Shaping a nanobody against a bacterial YdhG-like protein

The starting design is a nanobody that sits against a bacterial YdhG-like domain-containing protein, mainly through its CDR3 loop. Every structure and every effect on binding described here comes from computation rather than experiment.

Target sequence: MSAEVAAYIAALLPAFRDAALTLRAEIAALLPDHIECMSYAMPGFRAPGKAGKMVVGYAAFKHHLGLYPHSGSIIPQINCAPFKTSRSGVLFTPDSPLPPALIEQIIRARQRELAKPAAK

Starting nanobody: EVQLLESGGGEVQPGGSLRLSCAASGFTLSSYGTSWYRQAPGKQREWVSYIDTDGLTFYAESVKGRFTISRDNAKNTLYLQMSSLRAEDTAVYYCAKGFEGVDVAIFEEDVGVWGQGTLVTVKP

Predicted structure:
């Protein structure tokens, strides 16, 4: 865990700390070769290499957490019910965590998007 | 109708300061997450700063420690206090409001309303 991500999580309210640590561990297991970093003032993971793009980020807010694949094209293609969504993210709470299968589906969809040449 | 109106842009020397204002009408500013974005000539629009409904503030790494987002609920106005300005801060600055029920107006896709923009020029 990078020092910046550790500091971010330590500053969260206690109920969100455990949820963030659990989500982070699930993401890290899916992306073992990826680089942990901060982007948009939230923790996440980017593809290896100096030009590696963000694959996924997460954040905690006052009443919920969110998972963000750093693309407006991923979440609209995935059935995230019953979780509330935007084009860029899916929202959850400590009492209603995202299923591991959904987390993987979102991450793998972002990876497939990044593996394609720029659309023309 | 819902509107955001930016002002306070202008020319400034490197190391100088400016305060941008964004007057909101047609909605209560503190009921939504709101952001500042900027777009330099020939570049994509990029996120600068965000304030959530509880007043928690977030900053892009490139501006952290130099810029301060705030709001005045009585005036229904969002502010961006910019200091230690650099040539790379030259851009049109936009304020932005998220959709109903979205607390995060950090990603462009979650923005429901944009202002018209105000130009900030930091002389080389």
């Amino acid at each position: 865990m990078s020092a910046e991500v550790a500091a971010y999580i330590a500053a969260l309210l206690p109920a969100f700390r455990d949820a963030a640590l659990t989500l982070r561990a699930e993401i890290a297991a899916l992306l073992p070769d990826h680089i942990e970093c901060m982007s948009y003032a939230m923790p996440g993971f980017r593809a290896p290499g100096k030009a590696g793009k963000m694959v996924v980020g997460y954040a905690a807010f006052k009443h919920h957490l969110g998972l963000y694949p750093h693309s407006g094209s991923i979440i609209p293609q995935i059935n995230c019910a019953p979780f509330k969504t935007s084009r860029s993210g899916v929202l959850f709470t400590p009492d209603s965590p995202l299923p591991p299968a959904l987390i993987e589906q979102i991450i793998r969809a972002r990876q497939r998007e990044l593996a394609k040449p720029a659309a023309k | 109708e819902v509107q955001l109106l930016e002002s306070g842009g202008g020319e400034v020397q490197p190391g100088g300061s400016l305060r941008l204002s964004c007057a909101a009408s047609g909605f209560t500013l503190s009921s939504y997450g709101t952001s500042w974005y900027r777009q330099a000539p020939g570049k994509q629009r990029e996120w600068v700063s965000y304030i959530d409904t509880d007043g928690l503030t977030f900053y892009a790494e490139s501006v952290k420690g130099r810029f301060t987002i705030s709001r005045d609920n009585a005036k229904n106005t969002l502010y961006l206090q910019m200091s230690s300005l650099r040539a790379e801060d030259t851009a049109v600055y936009y304020c932005a409001k998220g959709f109903e029920g979205v607390d995060v107006a950090i990603f462009e896709e979650d923005v429901g309303v944009w202002g018209q923009g105000t130009l900030v020029t930091v002389k080389p």

Numbering runs sequentially along each chain, without an antibody scheme. In CDR3, Phe107 nestles among the target's Tyr40, Met42, Tyr68, His70 and Ser88, while Val104 and Ile106 lean on target Phe61 and Tyr40, respectively. Nanobody Asp110 hydrogen-bonds to target Ser86. From CDR2, Asp54 meets target Lys62, and Phe58 covers target Ala41 and Phe61. Each mutant alters the best nanobody so far, called the parent.

What happens with tryptophan in place of Phe107 and threonine in place of Glu109? The mutant is predicted to bind worse. It cannot be placed reliably on the target, so its contacts are unknown. Tryptophan may be too large for the phenylalanine's niche, but replacing the glutamate beside target Gly72 could also matter.

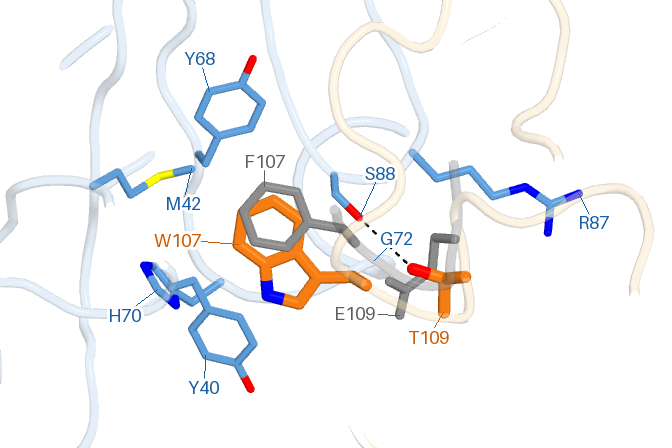
Tryptophan in place of Phe107 and threonine in place of Glu109 near target Tyr40, Tyr68 and Gly72, with old side chains gray, new ones orange and target residues blue. These views use one predicted model apiece and draw its polar contacts as dashes; the description keeps to bonds found in a majority of the models.

How about phenylalanine in place of Val104, asparagine in place of Phe107 and leucine in place of Glu109? Predicted affinity is far lower, and no dependable arrangement emerges. A small polar amide probably suits the largely aromatic niche around position 107 poorly, though the other changes may share the blame.

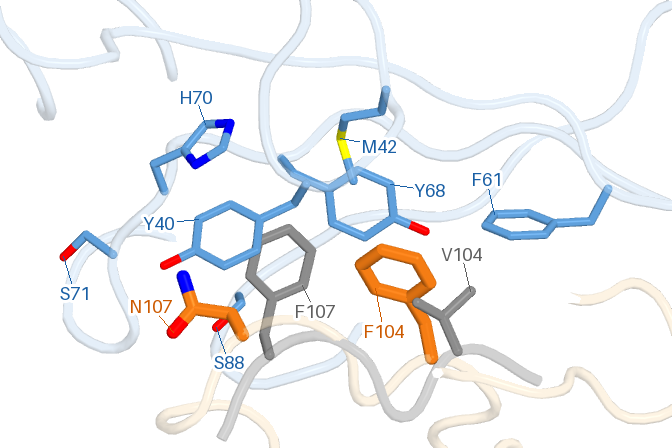
Asparagine at 107 and phenylalanine at 104, near target Tyr40, Phe61 and Tyr68.

What follows from tryptophan in place of Phe107, serine in place of Glu109 and histidine in place of Asp110? This is a poorer predicted binder, with an uncertain position on the target. Both the nestled ring and the acid that bonds to target Ser86 are replaced, so the serine cannot be judged separately.

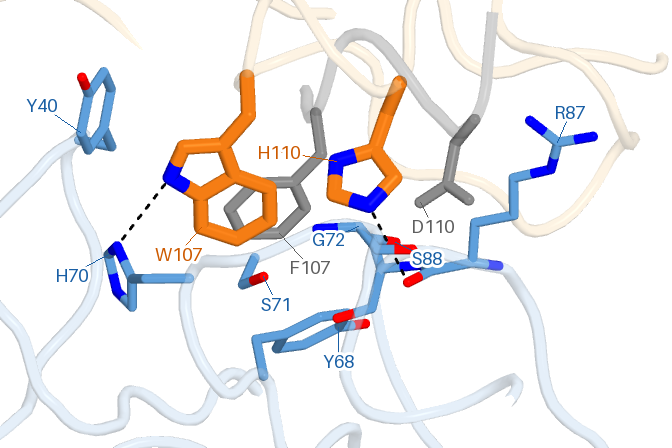
Tryptophan at 107 and histidine at 110, near target Tyr40, His70 and Ser88.

Where does isoleucine in place of Val104 lead? Predicted affinity is about the same, and the parent stays. Isoleucine keeps valine's contact with target Phe61 and also reaches Tyr68, suggesting room for an extra carbon but little reward.

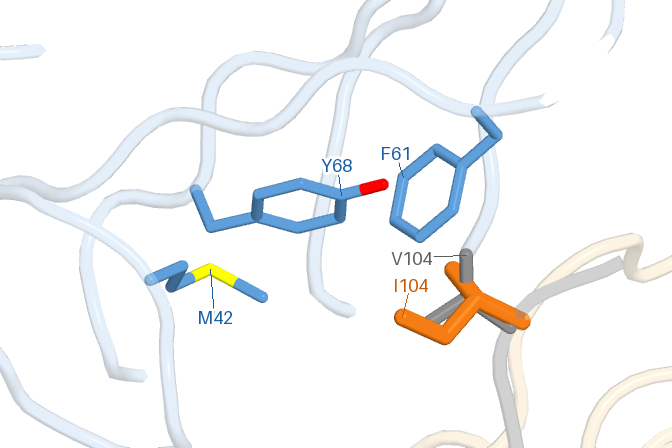
Isoleucine at 104, beside target Met42, Phe61 and Tyr68.

What comes of tyrosine in place of Phe107 and asparagine in place of Asp110? The mutant comes out far behind in the prediction, with no trustworthy placement. Both changes look conservative, but the niche may not accommodate an added hydroxyl, and a neutral amide may be a weaker partner for target Ser86.

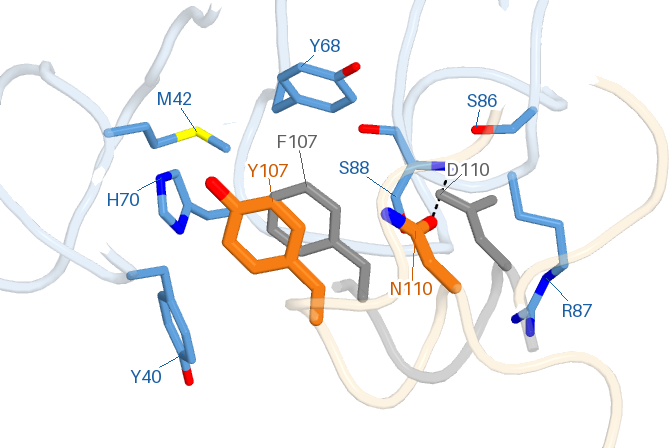
Tyrosine at 107 and asparagine at 110, near target Tyr68, Ser86 and Ser88.

What about aspartate in place of Gly101 and serine in place of Glu109? The mutant comes out ahead in the prediction and becomes the parent. Where glutamate rests against target Gly72, the shorter serine hydrogen-bonds to target Ser88. Position 101 keeps its backbone hydrogen bond to target Lys84, and nanobody Asp103 gains a salt bridge to that lysine. These new polar links plausibly explain the gain.

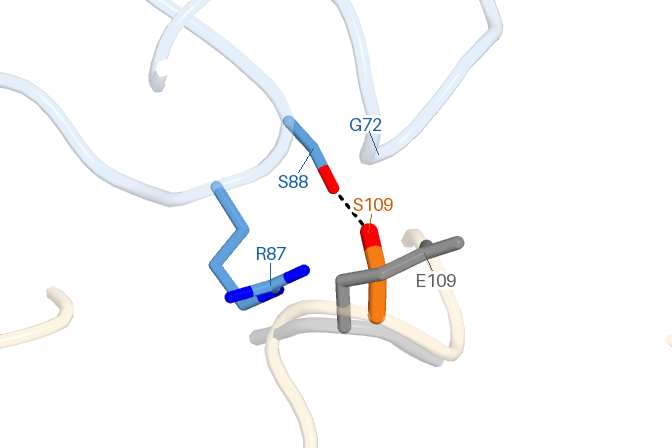
Serine at 109, beside target Gly72, Arg87 and Ser88.

How does the nanobody fare with methionine in place of Val104 and alanine in place of Asp110? It is predicted to bind worse. Methionine extends beyond target Phe61 to Met42 and Tyr68, but alanine cannot make the aspartate's hydrogen bonds to target Ser86, Ser88 and the backbone of Arg87 and Ser88. The polar links to target Lys84 and the bond from nanobody Ser109 also vanish. Extra packing apparently cannot repay these losses.

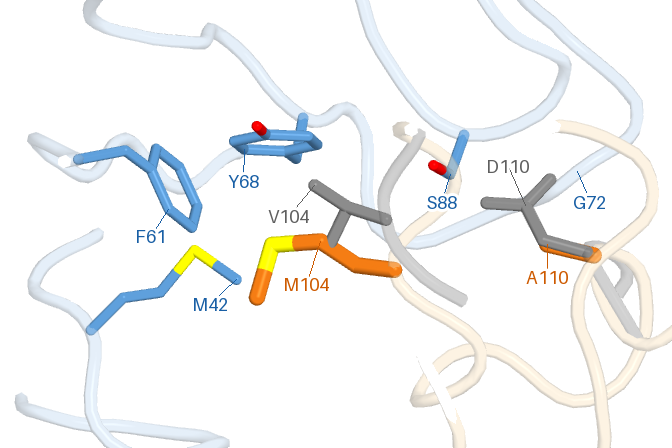
Methionine at 104 and alanine at 110 near target Phe61, Tyr68 and Ser88, with the parent laid onto the new pose.

And with isoleucine in place of Asp101 and arginine in place of Asp110? This is a far poorer predicted binder, and its contacts cannot be read reliably. A long positive side chain probably fits badly where aspartate accepts hydrogen bonds beside target Arg87, although the isoleucine may contribute.

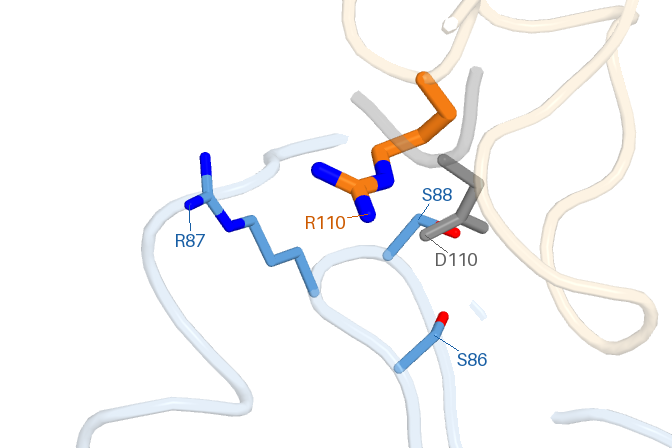
Arginine at 110, beside target Ser86, Arg87 and Ser88.

What do tryptophan in place of Asp54 and aspartate in place of Ser109 do? Predicted affinity is lower. Tryptophan lies against target Lys62 and His63 but gives up a salt bridge to that lysine. The new aspartate bonds to the backbone of target Gly72 instead of to Ser88, and both links to target Lys84 disappear. Either change could be responsible.

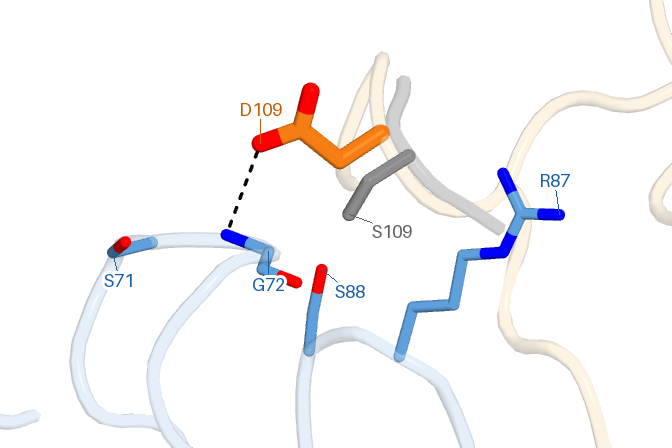
Aspartate at 109, near target Gly72 and Ser88.

What if we put proline in place of Asp103, alanine in place of Val104 and aspartate in place of Ser109? The mutant falls behind in the prediction. Proline has no charge to pair with target Lys84, and alanine no longer reaches target Phe61. Aspartate again trades target Ser88 for Gly72, and position 101 again loses its backbone bond.

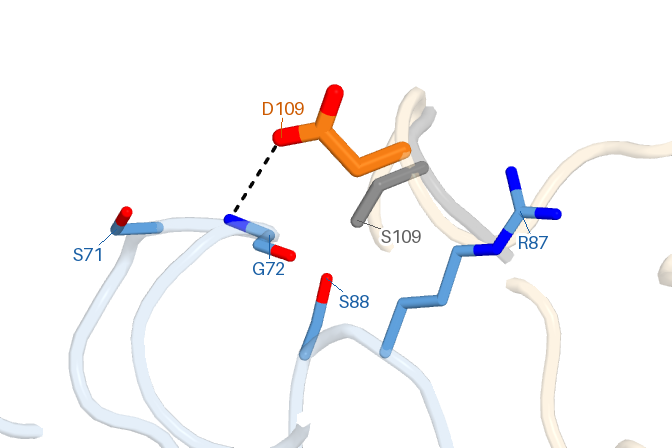
Aspartate at 109, with target Ser71, Gly72, Arg87 and Ser88.

How do tyrosine in place of Val104 and tryptophan in place of Ile106 turn out? They make a poorer predicted binder. Tryptophan retains target Tyr40 and Phe61, adds Met42 and Ala59, and bonds to the Tyr40 backbone. Tyrosine, however, leaves target Phe61 for Ser86, and the backbone bond to target Lys84 breaks. Two bulky rings may push CDR3 out of position.

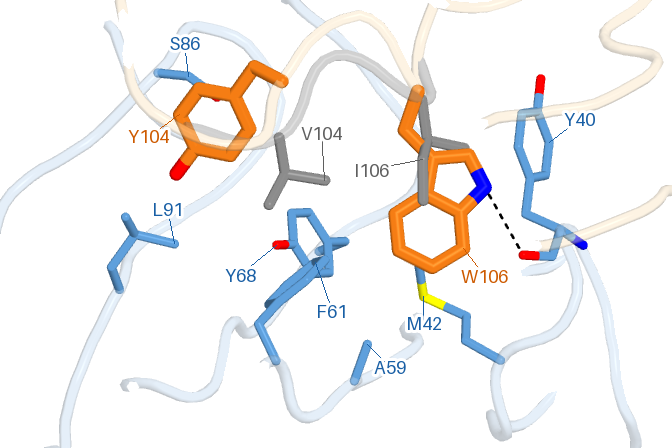
Tryptophan at 106 and tyrosine at 104, near target Tyr40, Phe61 and Ser86.

What results from aspartate in place of Ser31, tryptophan in place of Tyr50 and alanine in place of Phe58? Predicted affinity is higher, and all three changes pass into the parent. In CDR2, tryptophan rests on target Phe61, whereas the tyrosine has no lasting contact. Alanine gives up that ring and only grazes target Ala41, while nanobody Leu56 now meets Phe61. This repacking is the likely benefit, since position 31, in CDR1, makes no consistent contact before or after.

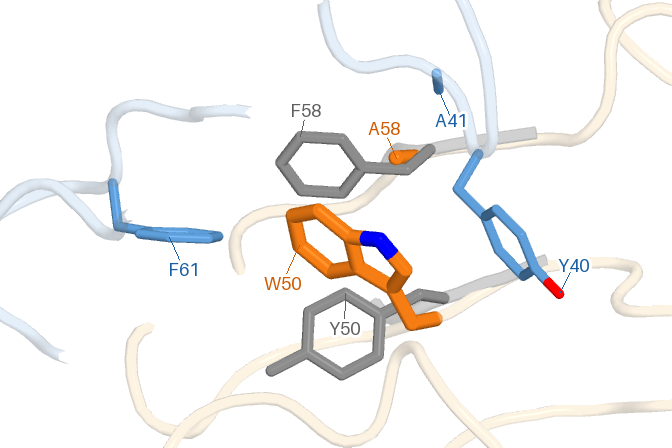
Alanine at 58 and tryptophan at 50, near target Tyr40, Ala41 and Phe61.

What should we expect from tryptophan in place of Asp101, valine in place of Phe107 and asparagine in place of Asp110? The mutant is predicted to bind far worse, with no clear position on the target. Valine probably underfills the phenylalanine's niche, and asparagine may weaken the bonds around target Ser88, but the three effects cannot be separated.

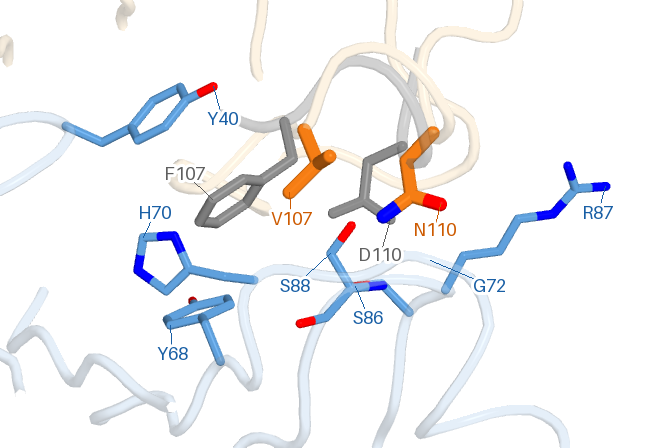
Valine at 107 and asparagine at 110 near target Tyr40, Ser86 and Ser88, with the mutant laid onto the parent's pose.

What does glycine in place of Asp101 do? This return to the starting residue is a better predicted binder and becomes the parent. The backbone bond to target Lys84 is present either way, so the contacts do not explain the gain. It does suggest that Ser109 was the useful half of the earlier pair.

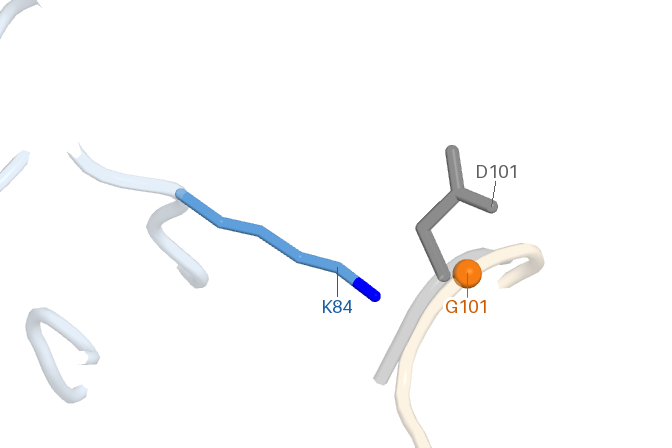
Glycine at 101, beside target Lys84.

How about tyrosine in place of Phe99 and arginine in place of Ser109? Predicted affinity is much lower. In CDR3, Phe99 lies against target Arg87, which tyrosine only brushes. The new arginine leaves target Ser88 for Ser71 and forms a salt bridge with target Glu113, but also approaches the like charge of target Arg110. Both links to target Lys84 are lost, suggesting a displaced loop.

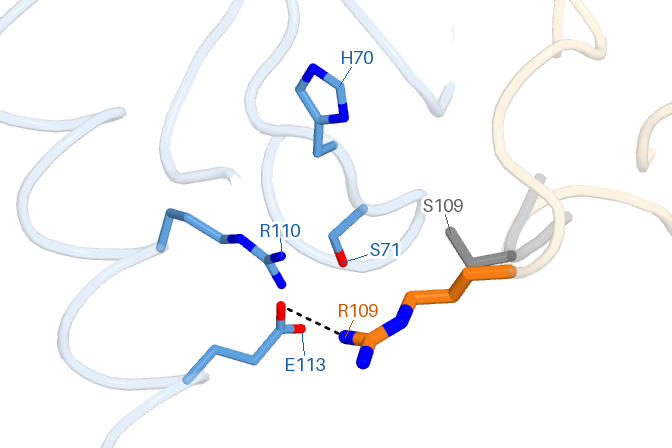
Arginine at 109 near target Ser71, Arg110 and Glu113, with the parent laid onto the new pose.

What happens with arginine in place of Asp54? It comes out far behind in the prediction. Either residue touches target Lys62, but arginine brings a positive charge where aspartate offers a complementary one. That reversal may explain the drop, together with the loss of the salt bridge between nanobody Asp103 and target Lys84.

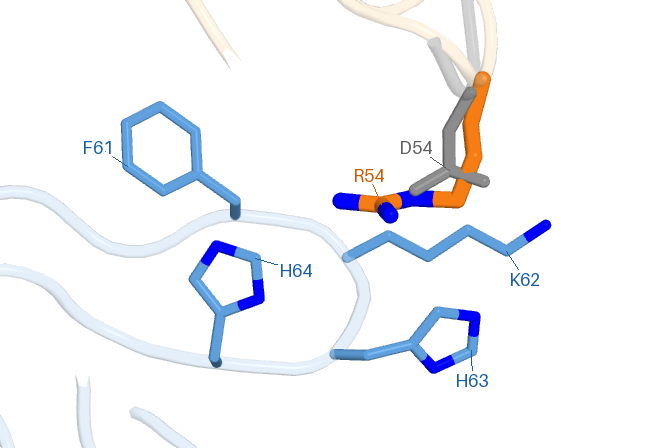
Arginine at 54, near target Phe61, Lys62, His63 and His64.

Where do proline in place of Phe99 and glutamate in place of Ser109 lead? The result is a much poorer predicted binder. Proline loses target Arg87 and only skims Ser86, while glutamate rests on target Gly72 without serine's bond to Ser88. Both links to target Lys84 go, as does the contact of nanobody Leu56 with target Phe61, so the disturbance seems to spread.

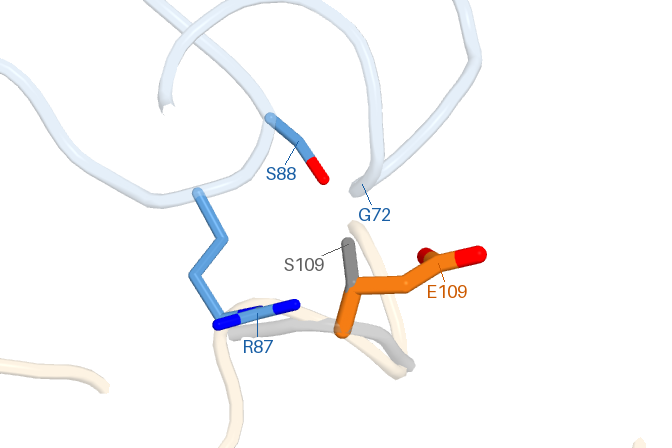
Glutamate at 109, beside target Gly72, Arg87 and Ser88.

What comes of glutamate in place of Phe99 and isoleucine in place of Val104? The mutant is predicted to bind far worse. Despite its opposite charge, glutamate hardly meets target Arg87, and both links to target Lys84 disappear. Isoleucine still touches target Phe61 and made little difference alone in an earlier parent, so suspicion falls on the loss of Phe99.

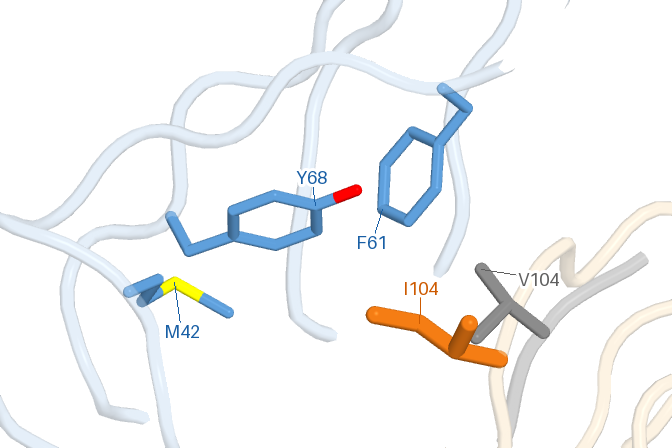
Isoleucine at 104, near target Met42, Phe61 and Tyr68.

The best design overall carries aspartate in place of Ser31, tryptophan in place of Tyr50, alanine in place of Phe58 and serine in place of Glu109, with Gly101 restored. It is predicted to bind far better than the starting nanobody, and its interface is modelled with confidence.

Final nanobody: EVQLLESGGGEVQPGGSLRLSCAASGFTLSDYGTSWYRQAPGKQREWVSWIDTDGLTAYAESVKGRFTISRDNAKNTLYLQMSSLRAEDTAVYYCAKGFEGVDVAIFESDVGVWGQGTLVTVKP

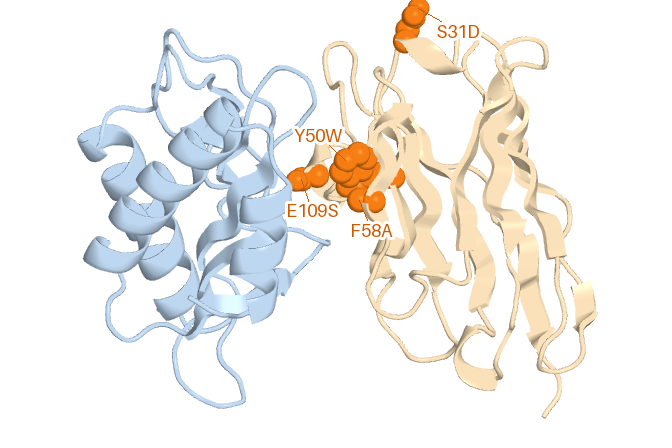
The whole final complex, with the target pale blue, the nanobody pale orange and the side chains that differ from the start as orange spheres.

What, then, does this target want from a binder? The predictions favor a hydrophobic cover over target Tyr40, Met42, Phe61 and Tyr68. The nanobody supplies it with phenylalanine at 107, medium-sized aliphatic side chains at 104 and 106, and Trp47, Trp50 and Leu56 alongside a small residue at 58. They also favor short polar side chains, nanobody Ser109 and Asp110, against the target loop from Ser86 to Ser88, with nanobody Phe99 resting on its Arg87. Target Lys84 is best met by the nanobody's Gly101 backbone and Asp103, and target Lys62 by its Asp54.

The predictions discourage replacing nanobody Phe99, Phe107 or Asp110, although each is changed only alongside other residues. They also count against arginine at 54, charged side chains at 109, and large rings at 104 and 106 together. Added bulk does not appear to pay when it costs the polar links to target Lys84 and Ser88.